The target was an Activator of Hsp90 ATPase 1 family protein from Galbibacter, possibly a single domain of it: MSDNSVRLHRILTTSVEKVFRAFSDNDAYSSWISPYGHICTIDSREFKEKGSYKMAFKNFTTGNGHSFGGEFLEITKNKSITYTDRFDDPNLPGEILTTVEFKEVMCGMELTIHQTNIPEAIPAELCYLGWQECLDKLKRLVEPEITDM

The starting design was a 69-residue minibinder: SRVFSTKDLDDYSISDLAWAAYFFEHNPGLALRYWRLKTGSDDRERFYRELSEYLREVREVLAAKKAAQ

A model of the two together, with the target as the first chain:
Amino acid sequence: MSDNSVRLHRILTTSVEKVFRAFSDNDAYSSWISPYGHICTIDSREFKEKGSYKMAFKNFTTGNGHSFGGEFLEITKNKSITYTDRFDDPNLPGEILTTVEFKEVMCGMELTIHQTNIPEAIPAELCYLGWQECLDKLKRLVEPEITDM
Amino acid sequence: SRVFSTKDLDDYSISDLAWAAYFFEHNPGLALRYWRLKTGSDDRERFYRELSEYLREVREVLAAKKAAQ
């Protein structure tokens, strides 16, 4: 078991409820969770404790993709989410653990992401780069206040 | 290549090597950004050569470790 881990945080100028909904709403989640240049598709995603998910990223340039899945271990509405990431391939054992925390602050909310059990051969810096891309897309999704007339 | 690994490939577990091969193969954009940060270079032809060689080496070590089980 690897002890490789990353921790990131962002202050977003929006409500905890809106940011949490960006994780709980499957359409919203698939719009921001992939790295740049990749489309996310969801085969299934049951956003509840003990629920499972299966998703894929598809490279828009080449059309090639890869799939992954996992399980939700803990969900506390508007406060925290803990989930696993693994493959259905027995030759790729192990589970990456991700904990997301949502906290109200003066100017909006603080999002914290802590990811552990990352395989040692994957550099932490690469994981940070991937999260930075996803969080940039998340920011653009949740911070605008677009009203209908 | 030493850019994509901080230690001898023989020192990684079978699981770590399998994950590394999978991750770098499916995330070349992130791999390129990481490589640029480490090398300071924009030579994309060199990047692809080095990534291909790294993946080949990882797979060779992985196969050897599996054969030794």

The binder's first two helices covered a largely nonpolar site formed by the target's strand residues H66 and F87, loop residues L92, P93 and P119 to P123, and helical residues L126 and L129. The target's acidic E120, E125 and E133 bordered this surface. All structures and effects on binding described here were computed, and none was measured.

## Trial 1: positions 38 and 54

Substituting K to E at position 38 and Y to G at position 54 was predicted to diminish binding sharply, leaving no reliable model of the complex. The binder's K38, in helix 2, had formed a salt bridge with the target's E125, which glutamate would probably repel. The binder's Y54 only grazed the target, but glycine there may have weakened helix 3. Both substitutions were dropped.

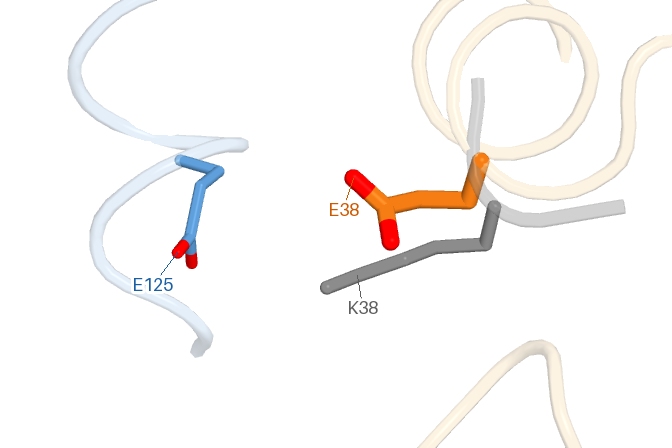
K to E at position 38 beside the target's E125, with the old side chain gray, the new one orange and the target blue. Here and below, any dashes link polar atoms that lie close in one sampled model; the discussion ignores those that don't recur across predictions.

## Trial 2: position 38

With K to N at position 38 alone, predicted affinity rose, and this became the best design so far. A hydrogen bond to the target's E125 replaced the salt bridge. A short, neutral amide evidently suited this edge of the site, although the contacts did not show why it should outperform lysine.

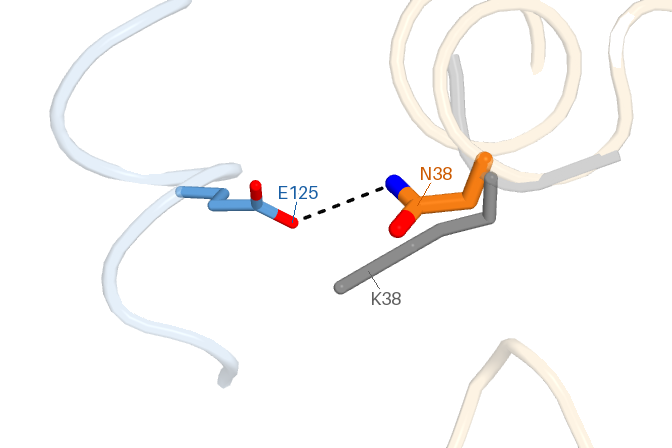
K to N at position 38, with the target's E125.

## Trial 3: positions 23 and 30

F to V at position 23 with L to D at position 30 was predicted to destabilize the complex severely, and neither was kept. No dependable binding mode emerged. In helix 1, the binder's F23 had rested on the target's I122 and L126, while its L30, in helix 2, had lain against the target's P35, L129, G130 and E133. Valine would fill less space, and aspartate would put a negative charge among nonpolar groups and near a glutamate.

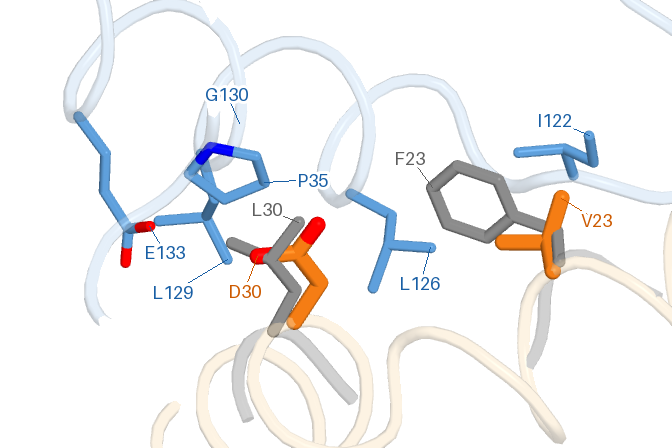
L to D at position 30 and F to V at position 23, overlaid on the earlier pose, with the target's P35, I122, L126, L129, G130 and E133.

## Trial 4: positions 23 and 27

F to I at position 23 and N to F at position 27 were together predicted to boost binding, and both were carried forward. Isoleucine retained contact with the target's I122 and exchanged L126 for F87. In the binder's loop between helices 1 and 2, N27 had only brushed the target's P35, whereas phenylalanine packed against the target's P35, H38, F57 and H66. Covering this ring-rich patch was a plausible source of the gain, though the substitutions were not separated.

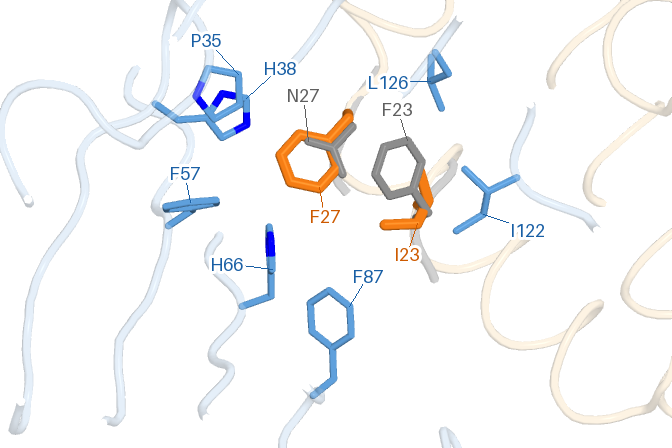
N to F at position 27 and F to I at position 23, with the target's P35, H38, F57, H66, F87, I122 and L126.

## Trial 5: position 34

Y to F at position 34 left predicted affinity essentially unchanged and was not adopted. Either ring, projecting from helix 2, lay against the target's P123, E125 and L126, suggesting that the hydroxyl added little.

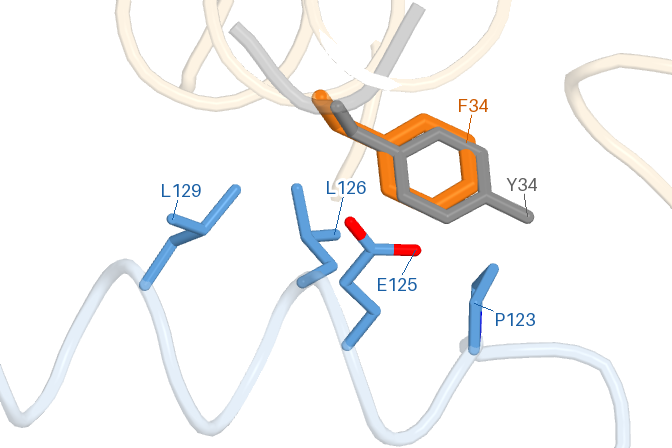
Y to F at position 34, with the target's P123, E125, L126 and L129.

## Trial 6: positions 26 and 33

Predicted affinity fell with H to L at position 26 and R to Y at position 33, so both were discarded. At the end of helix 1, leucine touched the target's H66 and F87 but lacked the backbone hydrogen bond that histidine had made with the target's H38. In helix 2, tyrosine still met the target's L129 but could not reproduce arginine's salt bridge to E133. The binder's K7, Y12 and D16 also lost contacts with the target's E120. The added nonpolar surface apparently did not compensate for these losses.

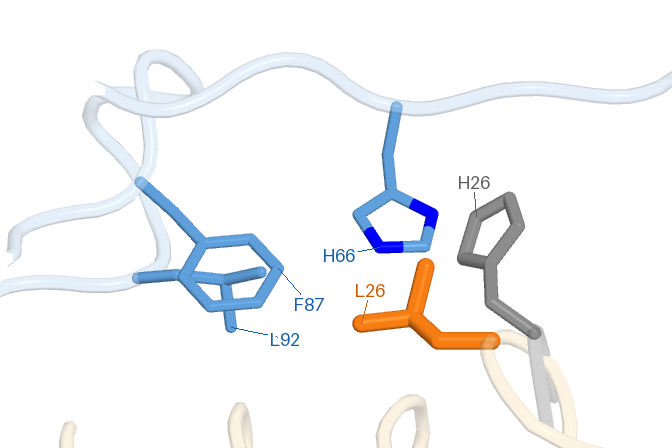
H to L at position 26, with the target's H66, F87 and L92.

## Trial 7: positions 23 and 61

I to F at position 23 with V to T at position 61 had little effect on predicted binding, and the best design so far stood. The restored phenylalanine again met the target's I122 and L126, while position 61, in helix 3, made no lasting target contact. Position 23 thus seemed to accept either large hydrophobic residue.

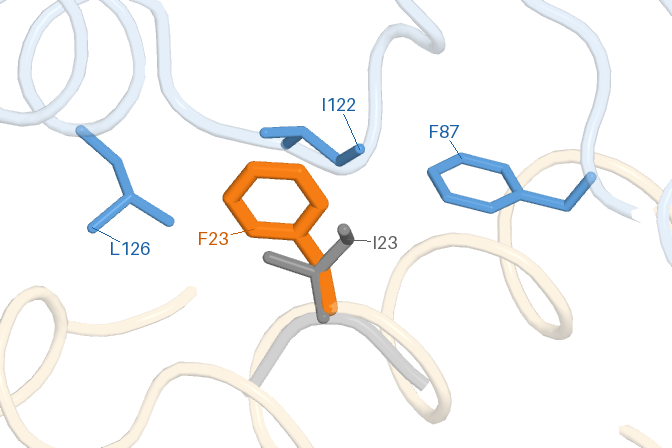
I to F at position 23, with the target's F87, I122 and L126.

## Trial 8: positions 22 and 27

Y to L at position 22 and F to Q at position 27 were predicted to diminish binding and were set aside. In helix 1, leucine reached the target's H66 but no longer F87 or L92. Glutamine kept the target's H38 and H66 but lost P35 and F57. Other contacts shifted too, with the binder's H26 gaining a hydrogen bond and its K7 and W19 losing polar interactions. Aromatic rings probably covered this broad surface more fully.

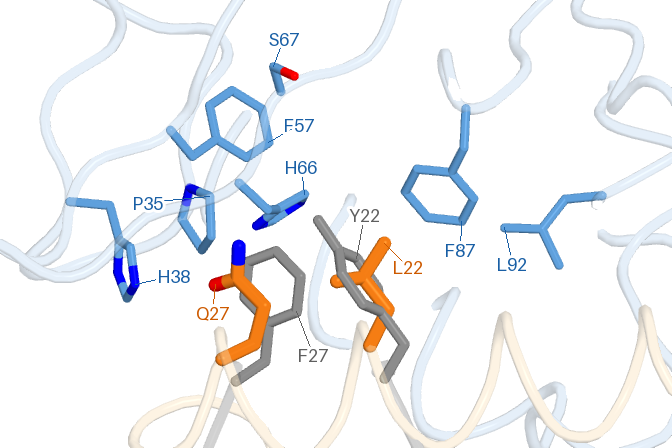
F to Q at position 27 and Y to L at position 22, with the target's P35, H38, F57, H66, F87 and L92.

## Trial 9: positions 22 and 58

Predicted affinity held steady with Y to F at position 22 and V to A at position 58, and neither was retained. Phenylalanine matched tyrosine's packing on the target's H66, F87 and L92, so the hydroxyl appeared dispensable. Position 58, in helix 3, had no consistent contact with the target.

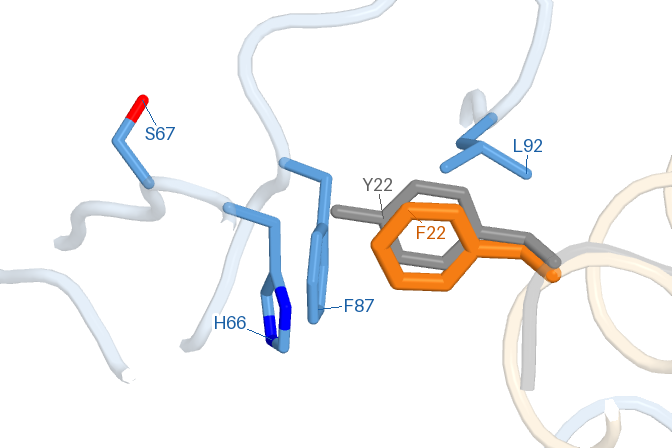
Y to F at position 22, with the target's H66, S67, F87 and L92.

## Trial 10: positions 27 and 34

F to S at position 27 with Y to L at position 34 was predicted to destabilize the complex greatly, and the pair was rejected. The binder could no longer be placed with confidence. Serine was presumably too small to span the target's P35, H38, F57 and H66, and leucine lacked the flat ring that had covered the target's P123, E125 and L126. Either loss could have dominated.

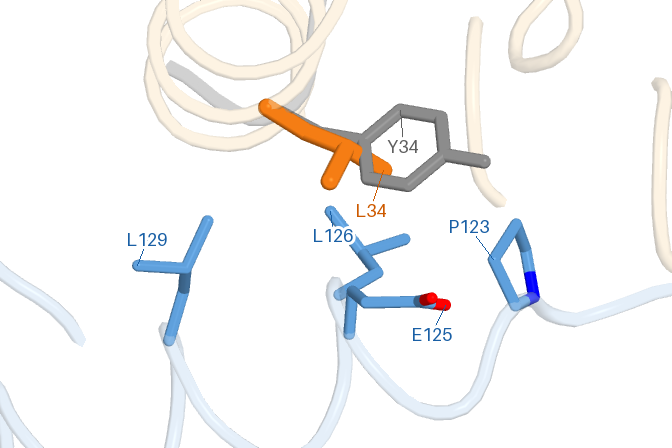
Y to L at position 34, with the target's P123, E125, L126 and L129.

## Trial 11: positions 7 and 20

Predicted affinity fell steeply with K to R at position 7 and A to D at position 20, and neither was kept. The modelled complex was too uncertain to assign contacts. Arginine preserved the charge with which K7, in the binder's opening loop, had paired with the target's E120. Aspartate was chemically the harsher change, adding bulk and charge where helix 1 had packed against the target's A121, but it was not tested alone.

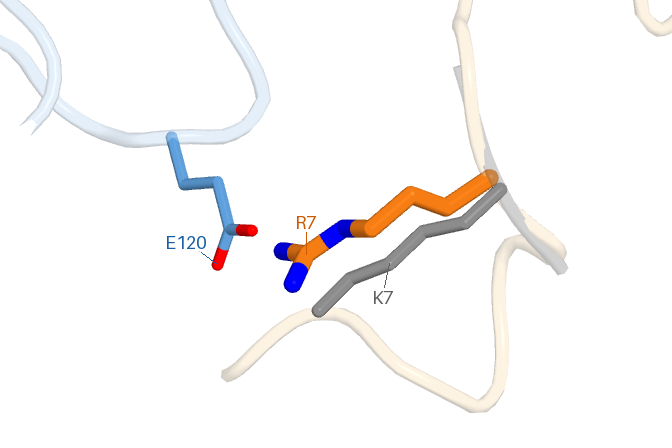
K to R at position 7, overlaid on the earlier pose, with the target's E120.

## Trial 12: positions 16 and 21

D to Q at position 16 and A to I at position 21, both in helix 1, were predicted to stabilize the complex, giving a new best design so far. Aspartate had hydrogen-bonded to the backbone of the target's E120 but sat close to its negative side chain. Glutamine removed that like-charge pairing, while only skimming the target's D3, E120 and A121. Isoleucine made no persistent target contact. Elsewhere, the binder's L30 gained the target's L126, and its A20 lost A121. Relief of repulsion was a reasonable but unproven explanation.

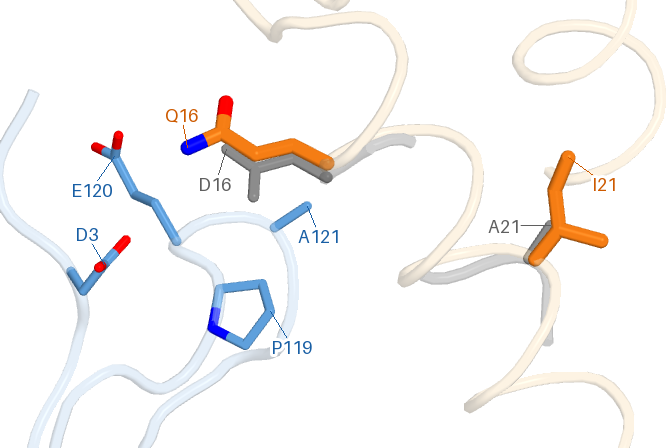
D to Q at position 16 and A to I at position 21, with the target's D3, P119, E120 and A121.

## Trial 13: positions 4 and 12

F to I at position 4 with Y to F at position 12 was predicted to diminish binding and was not carried forward. Both lay in the binder's opening loop. Isoleucine lost phenylalanine's glancing contact with the target's A121 and P123, while position 12 still packed on the target's E120 and A121. The binder's Q16 gained hydrogen bonds, but its N38 lost the one to the target's E125, and its Y34 left L126. A small shift of the whole binder may have been responsible.

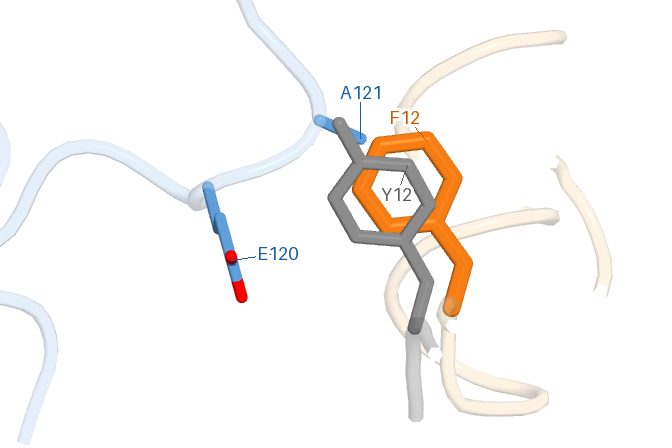
Y to F at position 12, with the target's E120 and A121.

## Trial 14: positions 18 and 22

Predicted affinity rose with A to N at position 18 and Y to F at position 22, and both joined the best design so far. In helix 1, alanine had scarcely reached the target's N91 and L92, whereas asparagine packed on N91 and hydrogen-bonded to its backbone. Position 22 kept its contacts, as in trial 9. The binder's Q16 also bonded to the backbone of the target's E120 and A121. The new hydrogen bonds may explain the gain, although N18 was never introduced alone.

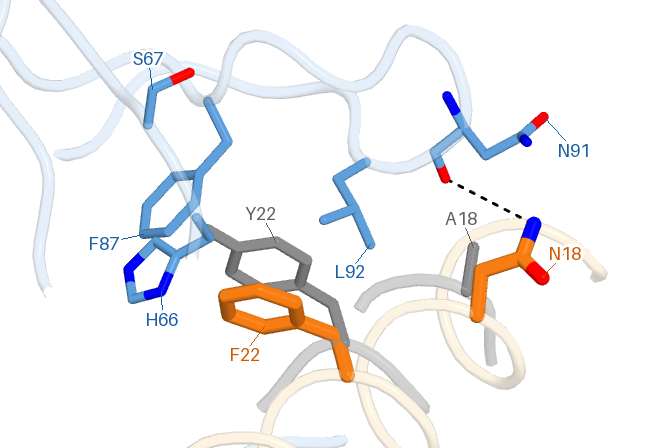
Y to F at position 22 and A to N at position 18, with the target's H66, F87, N91 and L92.

## Trial 15: positions 18 and 24

N to L at position 18 and F to L at position 24 were predicted to destabilize the complex, and both were dropped. L18 still touched the target's N91, but its side chain could not hydrogen-bond. In helix 1, the binder's F24 had packed on the target's P123 and L126, whereas the smaller leucine only grazed L126. Either loss could account for the decline.

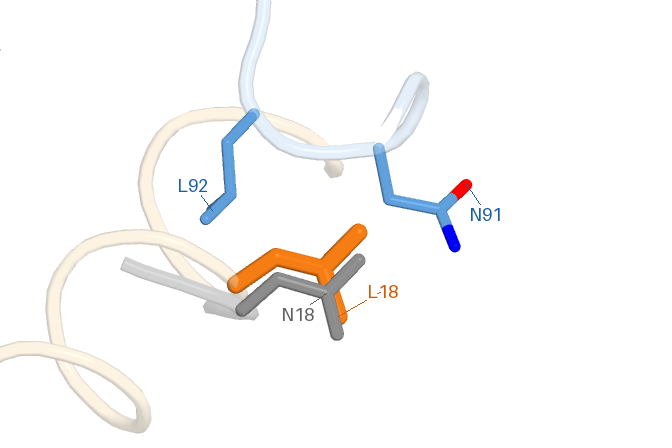
N to L at position 18, with the target's N91 and L92.

## Trial 16: positions 26 and 38

With H to N at position 26 and N to K at position 38, predicted affinity fell, and neither was adopted. N26 kept the backbone hydrogen bond with the target's H38 and contact with H66, but lost histidine's packing and hydrogen bond at G65. Lysine restored the salt bridge to the target's E125, while the binder's K7 lost its own to E120. The result was consistent with the preference for asparagine at position 38 in trial 2.

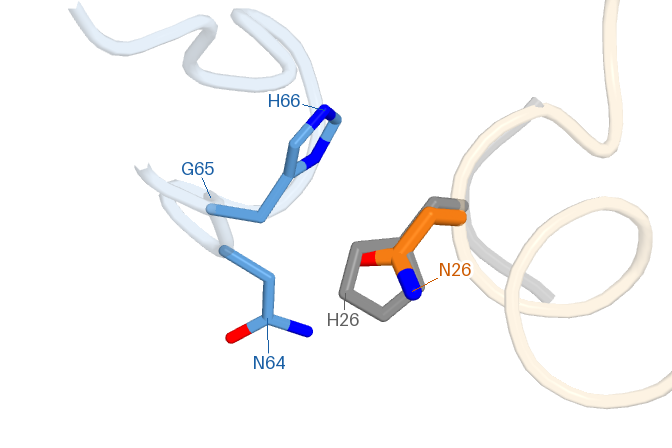
H to N at position 26, with the target's N64, G65 and H66.

## Trial 17: position 16

Q to G at position 16 was predicted to diminish binding drastically and was rejected. Glutamine had packed on the target's P119 and E120 and hydrogen-bonded to the backbone of E120 and A121. Glycine hardly reached A121, and the binder's K7 lost its salt bridge to the target's E120. This loop seemed to need a side chain to engage it, and glycine may also have loosened helix 1.

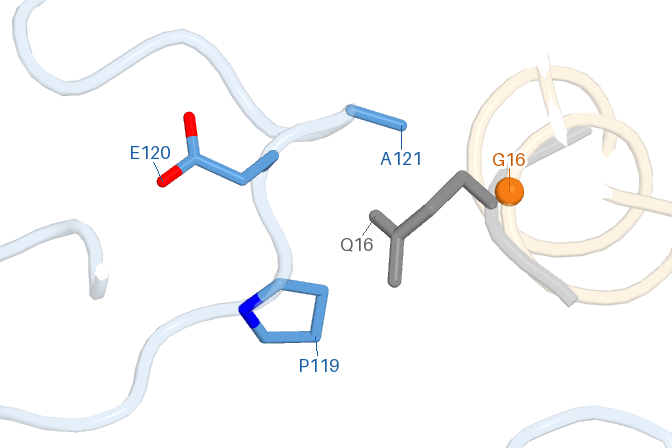
Q to G at position 16, with the target's P119, E120 and A121.

## The final design

The best design overall came from trial 14: SRVFSTKDLDDYSISQLNWAIFIFEHFPGLALRYWRLNTGSDDRERFYRELSEYLREVREVLAAKKAAQ

It carried Q16, N18, I21, F22, I23, F27 and N38 in place of the starting residues. Its modelled interface was confident, and its predicted binding was far better than that of the start.

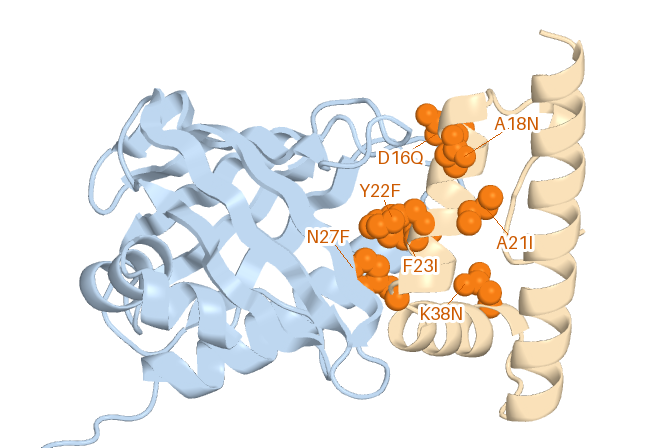
The final complex, with the target pale blue, the binder pale orange and side chains that differ from the start as orange spheres.

The predictions favored a broad hydrophobic center on the binder: aromatic rings at positions 22 and 27 over the target surface around H66, isoleucine or phenylalanine at 23 against the target's I122, rings at 24 and 34 near the target's P123, and leucine at 30 against the target's L129 and G130. The binder's W19 was never varied but packed extensively between the target's F87, L92, P93, P119 and I122.

Around this center, the predictions favored neutral hydrogen-bonding residues, with the binder's Q16, N18, H26 and N38 facing the target's E120, N91, G65 and E125, respectively. The binder's K7 and R33 supplied salt bridges to the target's E120 and E133. Although most were tested only in pairs, the changes that the predictions disfavored were acidic residues at binder positions 20, 30 and 38, smaller replacements for the rings at 22, 24, 27 and 34, and glycine within a helix, most clearly at position 16.